The target is a Mov34/MPN/PAD-1 family protein from Hymenobacteraceae, or possibly one domain of it. Its site spans helices, strands and loops, mixing hydrophobic side chains with charged ones.

Target sequence: MHSSSTYVVWLRESAYNAVLVEAIKAMPRETGGVLIGYWGNLYEAVVTDVIGPGSLAVHKRHSFVPDNTHHVREIEKAYLKSDRTETYLGDWHTHPKSGAYLSERDQSTLLKIANYKEARLTKPLMMVLGTKPFGIEAWINAYASSGKRETKKCTLKIYQA

The starting binder is a 63-residue miniprotein with two helices: MDDDDDDDDDEEFEEKIEKAEELFKELAKRAKKASAEDRPLILMLMAAALAWLYRAEGNEDDQ

Structure prediction before any mutation:
Amino acid sequence: MHSSSTYVVWLRESAYNAVLVEAIKAMPRETGGVLIGYWGNLYEAVVTDVIGPGSLAVHKRHSFVPDNTHHVREIEKAYLKSDRTETYLGDWHTHPKSGAYLSERDQSTLLKIANYKEARLTKPLMMVLGTKPFGIEAWINAYASSGKRETKKCTLKIYQA
Amino acid sequence: MDDDDDDDDDEEFEEKIEKAEELFKELAKRAKKASAEDRPLILMLMAAALAWLYRAEGNEDDQ
């Protein structure tokens, strides 16, 4: 027996377009927000919407802090509107001067979220839109077959609803 | 070396970090009082707030 499991992130086209619009608006600074959706099975997540930074966010060329009150409100709204089936899956951000990669800071952040057991977010996602070269990628922190956590790149697929 | 164009933004970052910490504490209070049905949402909101607090720890010129 071989191979580890491959995680797939299905990104709704409207959510992908929202990421692009926000990224252009914030250039040349970073922006970001929240991924909303659900797990369709153990290995496939569906991102149905994204939440942007909020009007009180702070945007820098190399970092970004969202309006967290905006995020809390919008996550709660999405959850209740979907009858508690669509919720926070993780975060997204942009790299206005580089490609889509997961920095050491990003990997550490993802691991810390995964290890915050009270939240029970056992497979957090991070999605990055890069601009040089242009591209979008996603990563997950999940248990490997070894029983230890690892950060893995997902297969990202864009779909039309 | 890009700190110069971020000096005013550093004060704004600190204010946002403080607000995020306050929000996290308020969510923790809500979680203690929440019904079993509502608690998962509140814990997810706490995770969302923590994600950006954890990223803010690494804002020191790190890529």
């Amino acid at each position: 027996m071989h191979s580890s499991s491959t995680y797939v992130v299905w990104l709704r086209e409207s959510a992908y377009n929202a990421v692009l619009v926000e990224a252009i608006k914030a250039m040349p600074r970073e922006t970001g927000g929240v991924l909303i959706g659900y797990w369709g099975n153990l290995y496939e997540a569906v991102v149905t919407d994204v939440i942007g930074p909020g009007s009180l966010a702070v945007h820098k060329r190399h970092s970004f802090v969202p309006d967290n009150t905006h995020h809390v409100r919008e996550i709660e709204k999405a959850y209740l509107k979907s009858d508690r089936t669509e919720t926070y899956l993780g975060d997204w951000h942009t790299h206005p001067k580089s490609g889509a990669y997961l920095s050491e800071r990003d990997q550490s952040t993802l691991l810390k979220i995964a290890n915050y057991k009270e939240a029970r977010l056992t497979k957090p996602l991070m999605m990055v839109l890069g601009t040089k070269p242009f591209g979008i990628e996603a990563w997950i922190n999940a248990y490997a077959s070894s029983g230890k956590r690892e950060t893995k790149k997902c297969t990202l697929k864009i779909y039309q609803a | 070396m890009d700190d110069d164009d971020d000096d005013d933004d550093d004060e704004e970052f600190e204010e946002k970090i403080e607000k995020a910490e306050e929000l996290f504490k308020e969510l923790a209070k809500r979680a203690k009082k929440a019904s079993a049905e509502d608690r998962p949402l509140i814990l997810m909101l706490m995770a969302a707030a923590l994600a950006w607090l954890y990223r803010a720890e690494g804002n020191e010129d790190d890529q």

All the structures and binding effects described here are computed, not measured in a laboratory. Each swap changes the binder and is made on, and compared with, the best design so far.

## Design 1: M44K

The binder's Met44, on its second helix, rests against target Tyr88 and Leu121. Is it true that M44K would impair recognition of the target?

True, predicted recognition is greatly impaired, and Met44 stays. Lysine trades those neighbours for target Thr87, probably because a charge is poorly suited to this hydrophobic patch.

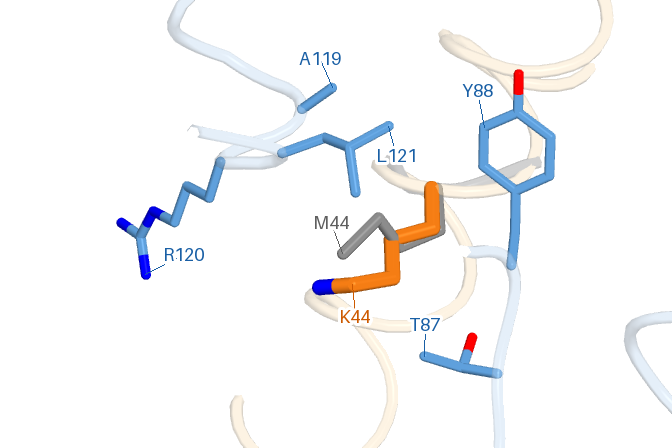
M44K near target Thr87, Tyr88 and Leu121, with the old side chain gray, the new one orange and target residues blue. Throughout, dashed lines are the polar contacts of just the one model drawn; the description keeps to bonds found in a majority of the models.

## Design 2: N59D

Asn59, in the binder's C-terminal tail, only grazes target Arg105. Is N59D likely to help, hurt or be neutral?

It is neutral in the prediction and is not kept. Aspartate could pair with arginine, but the contact remains marginal.

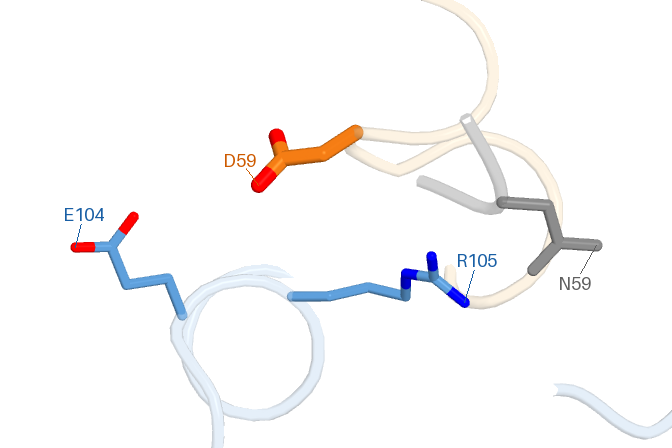
N59D near target Glu104 and Arg105, with the old binder laid onto the new pose.

## Design 3: Y54A

Tyr54, on the binder's second helix, lies against target Thr109, Lys112 and Ile113. Will the target be bound less tightly after Y54A?

Yes, less tightly, as modelled, so Tyr54 stays. Alanine no longer reaches target Ile113, and binder Phe13 and Lys16 also lose some packing. The large ring likely covers surface that a methyl group cannot.

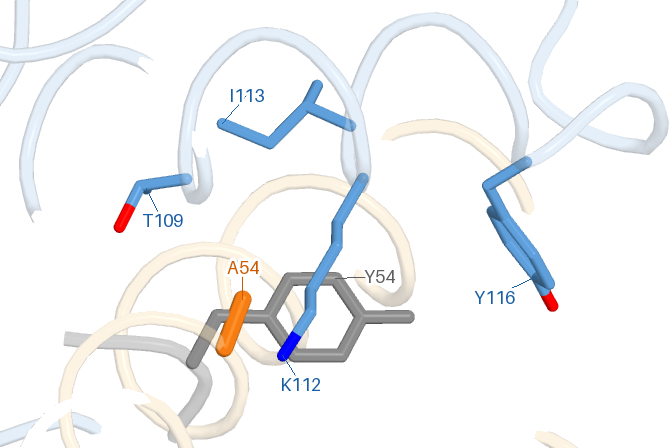
Y54A beside target Thr109, Lys112, Ile113 and Tyr116.

## Design 4: D2E

Asp2, in the binder's acidic N-terminal tail, has no lasting contact with the target. Does D2E make the binder stickier?

No, it is predicted to be about equally sticky, and the swap is dropped. Glutamate finds no partner either. A salt bridge from binder Asp38 to target Arg84 disappears at no evident cost.

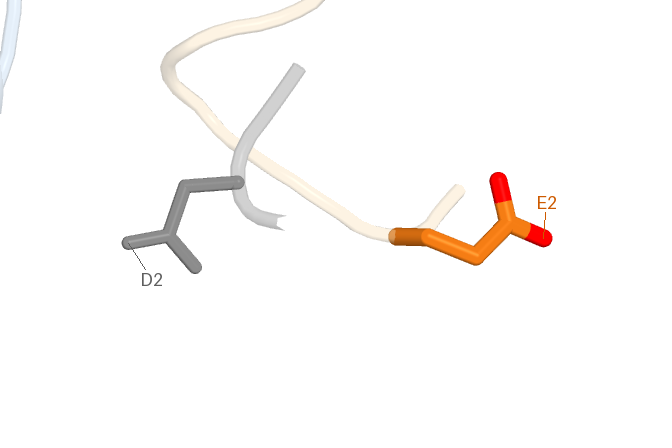
D2E, with the old binder laid onto the new pose and no target residue close enough to draw.

## Design 5: L45R

Leu45, on the binder's second helix, nestles against target Val72 and Ile75. Would L45R impair recognition?

It would: computed recognition is far worse, and Leu45 stays. The binder can no longer be placed reliably, so its contacts are unknown. A charge facing these hydrophobic residues is a plausible cause.

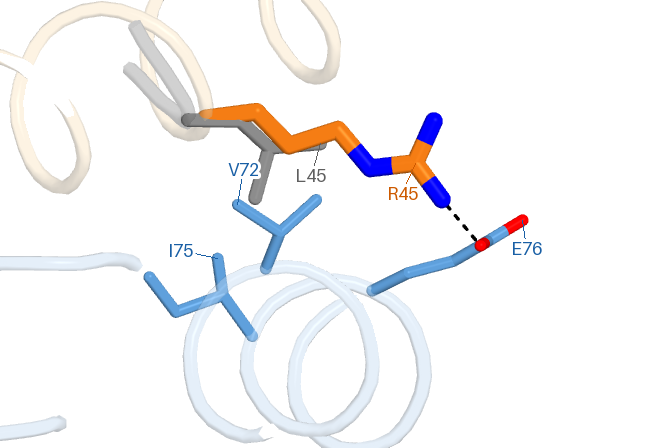
L45R with target Val72, Ile75 and Glu76.

## Design 6: R55Q

Arg55, late in the binder's second helix, forms salt bridges with target Glu30 and Asp106. It also hydrogen-bonds to the target's His93, touches its Thr109 and sits near its like-charged Arg105. Does R55Q help, hurt or change nothing?

It hurts predicted binding and is discarded. Glutamine retains only the Thr109 contact, suggesting that the positive charge matters in this acidic spot.

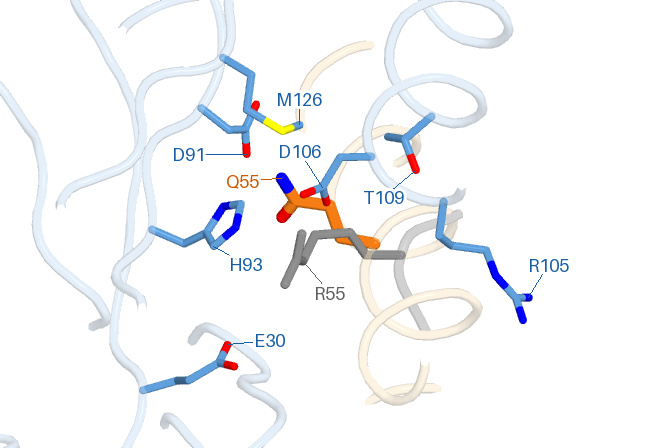
R55Q among target Glu30, His93, Arg105, Asp106 and Thr109.

## Design 7: A51S

Ala51, on the binder's second helix, touches target Ile113. Will the target be held less tightly after A51S?

No, more tightly, according to the prediction, and this becomes the best design so far. Serine keeps that contact and adds a hydrogen bond to target Asp91. The small hydroxyl likely explains the gain, which comes despite some lost packing on target Val58 and Lys60.

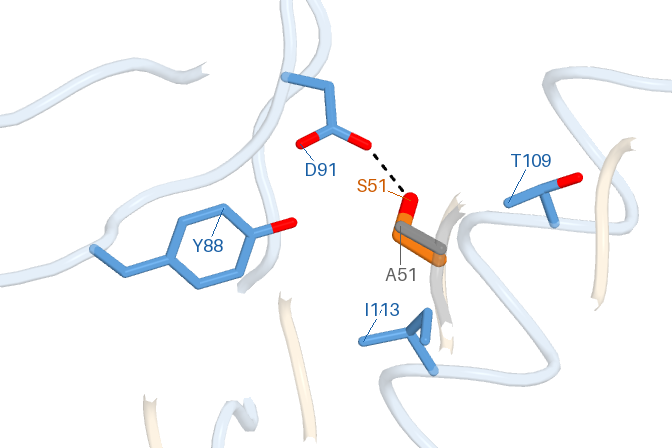
A51S near target Tyr88, Asp91, Thr109 and Ile113.

## Design 8: R55E

With Ser51 in place, binder Arg55 pairs with target Asp106, touches target His93 and remains near target Arg105. Does R55E make the binder stickier?

No, it is modelled as less sticky, so Arg55 stays. Glutamate touches target Asp106 and Thr109, but puts like charges together where the salt bridge was. As with glutamine, losing the positive charge is the likely problem.

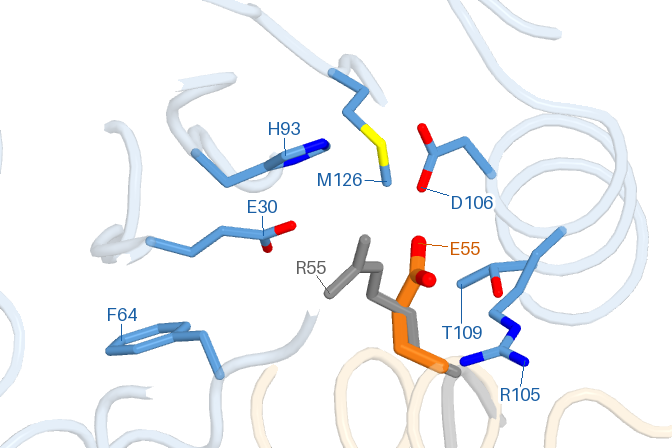
R55E among target Glu30, His93, Arg105, Asp106 and Thr109.

## Design 9: D6S

Asp6, in the binder's N-terminal tail, just brushes target Arg29. Is it true that D6S would impair recognition?

Not true; predicted recognition stays steady, and the swap is left behind. Serine has no stable contact, and the aspartate apparently contributes little.

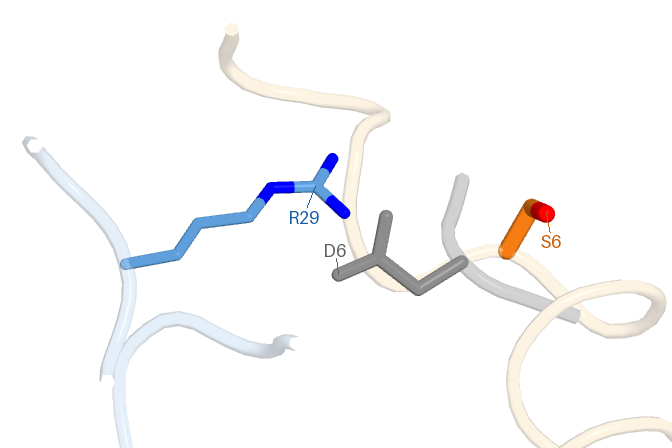
D6S near target Arg29.

## Design 10: L43Q

Leu43, on the binder's second helix, leans on target Ala119 and Arg120. How would you rate L43Q: helpful, harmful or neutral?

It helps computed binding and joins A51S in the best design so far. Glutamine preserves both contacts and hydrogen-bonds to the backbone of target Glu118. Its amide probably adds a polar anchor while the rest of the side chain still packs.

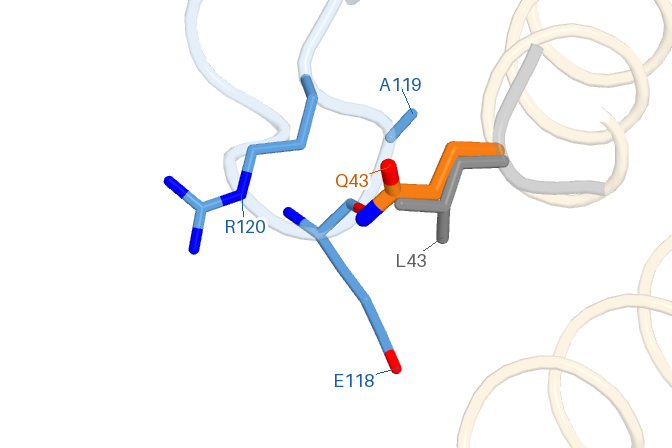
L43Q beside target Glu118, Ala119 and Arg120.

## Design 11: G58K

Gly58, just past the binder's second helix, scarcely meets target Arg105. Will binding be less tight after G58K?

No, it is expected to be about equally tight, and Gly58 stays. Lysine also only skims that arginine. Binder Arg55 loses its contact with target Arg105, with no clear net effect.

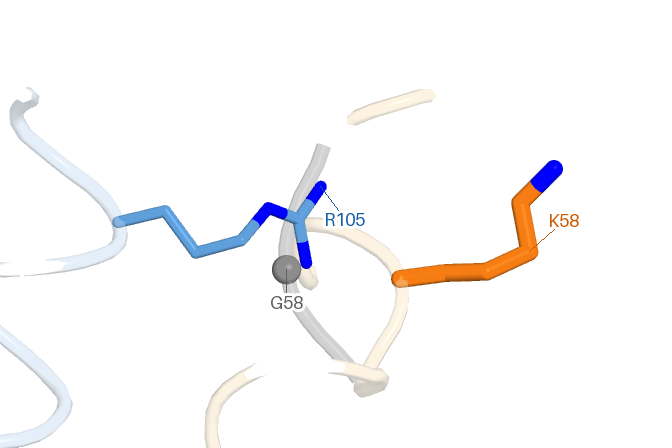
G58K near target Arg105, with the old binder laid onto the new pose.

## Design 12: Q63R

Gln63, at the binder's C-terminus, makes glancing contact with target Tyr101. Is the binder stickier with Q63R?

No, its modelled stickiness is about the same, so Gln63 stays. Arginine settles against target His62, but a contact from a presumably mobile chain end may be worth little.

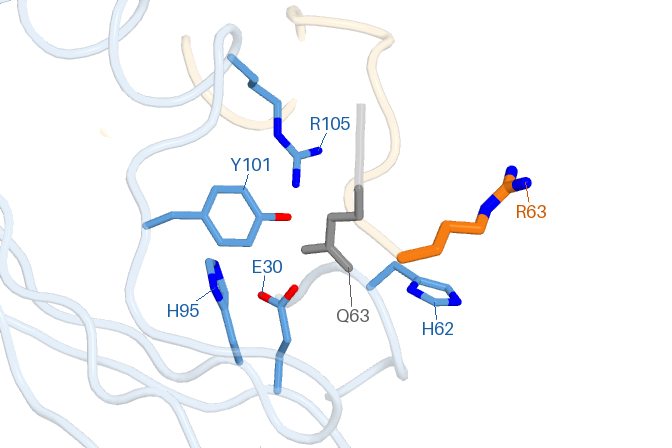
Q63R near target His62 and Tyr101.

## Design 13: L45Y

Binder Leu45 still sits against target Val72 and Ile75. Would recognition suffer with L45Y?

Yes, predicted recognition suffers badly, and the swap is rejected. Tyrosine keeps both contacts and hydrogen-bonds to target Glu76, while binder Leu23 loses touch with target Val72. The hydroxyl may be awkward to bury here, but the contacts do not explain so large a drop.

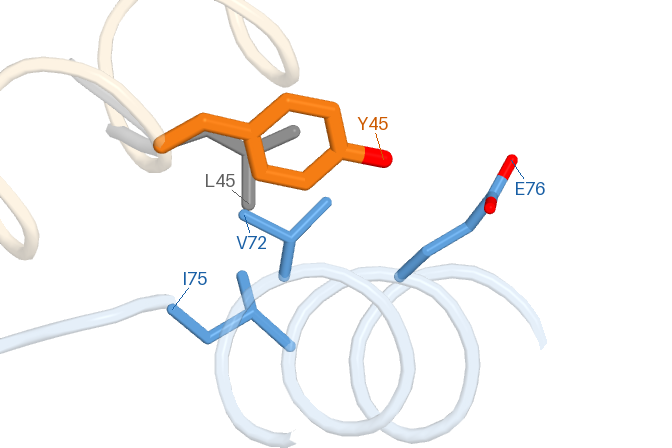
L45Y beside target Val72, Ile75 and Glu76.

## Design 14: L45W

L45W replaces the same leucine, facing target Val72 and Ile75, with tryptophan. Does it help, hurt or make no difference?

It makes little difference to predicted binding, so Leu45 stays. Tryptophan touches target Val72, Ile75 and Glu76 and hydrogen-bonds to that valine's backbone, while binder Leu23 loses its packing. Bulk alone therefore seems not to explain the arginine and tyrosine results; their charged or polar tips may matter more.

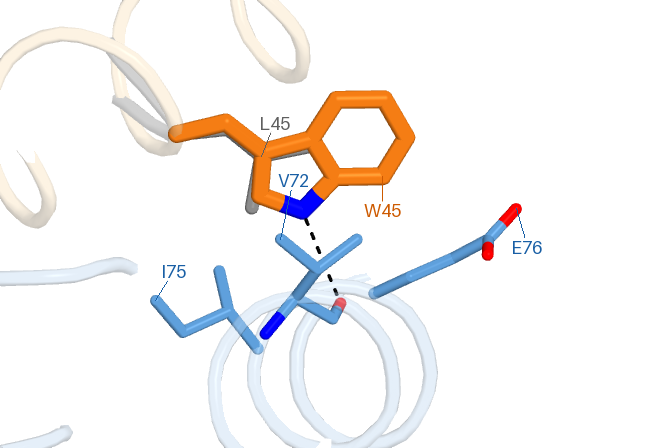
L45W beside target Val72, Ile75 and Glu76.

## Design 15: D2Y

Asp2 in the binder's tail still has no steady partner. Will the target be bound less tightly after D2Y?

No, about equally tightly in the prediction, and Asp2 stays. Tyrosine, like glutamate, finds nothing to hold, suggesting that this position lies outside the interface.

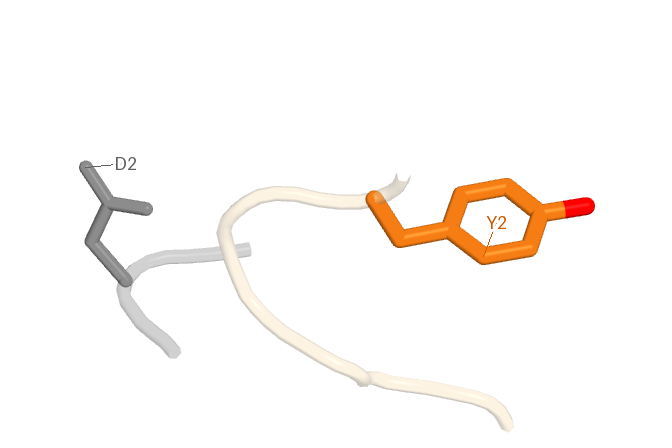
D2Y, with the old binder laid onto the new pose and no target residue close enough to draw.

## Design 16: A49T

Ala49, on the binder's second helix, lightly touches target Asn68. Does A49T make the binder stickier?

Yes, it is predicted to be stickier, and the swap is kept. Threonine only grazes target Asn68 and Val72, so its own contacts do not explain the gain. Elsewhere, binder Asp4 gains a salt bridge with target Arg61 and binder Leu50 reaches target Ile113, perhaps through a small shift in fit.

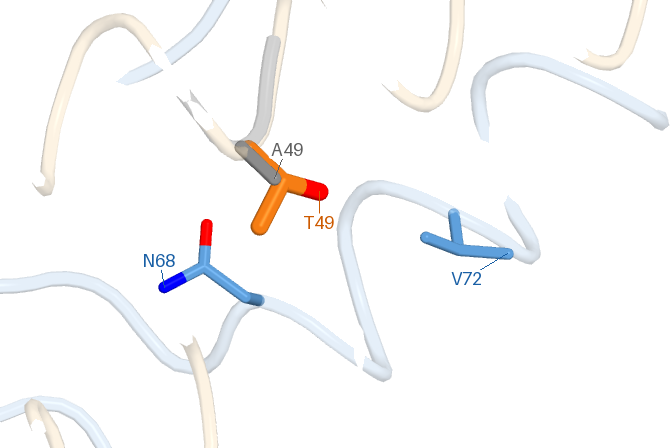
A49T near target Asn68 and Val72.

## What this target wants

The best design overall carries L43Q/A49T/A51S. It is predicted to bind far better than the start, with a confidently modelled interface.

Its sequence: MDDDDDDDDDEEFEEKIEKAEELFKELAKRAKKASAEDRPLIQMLMAATLSWLYRAEGNEDDQ

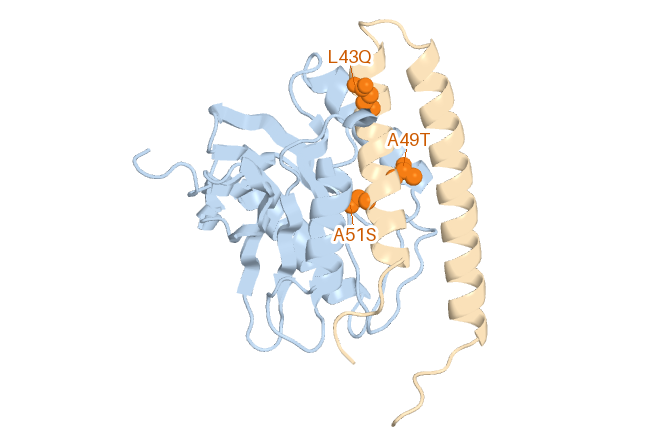
The whole final complex, with the target pale blue, the binder pale orange and the L43Q/A49T/A51S side chains as orange spheres.

The predictions favor a second helix that combines hydrophobic packing with well-placed polar groups. On the binder, that means methionine at 44 against target Tyr88, leucine at 45 against target Val72 and Ile75 (tryptophan is tolerated), and a large side chain such as tyrosine at 54 reaching target Ile113. Around these, they favor a positive charge at 55 for target Glu30 and Asp106, a small hydroxyl at 51 for target Asp91, and an amide at 43 for the backbone of target Glu118. Threonine is preferred to alanine at 49, for less clear reasons.

Binder Phe13 and Trp52 also pack broadly around target Phe64, though no swap tests them. The tail swaps tried make little predicted difference. The changes to avoid are a positive charge at 44 or 45, tyrosine at 45, trimming 54 to alanine, and removing or reversing the charge at 55.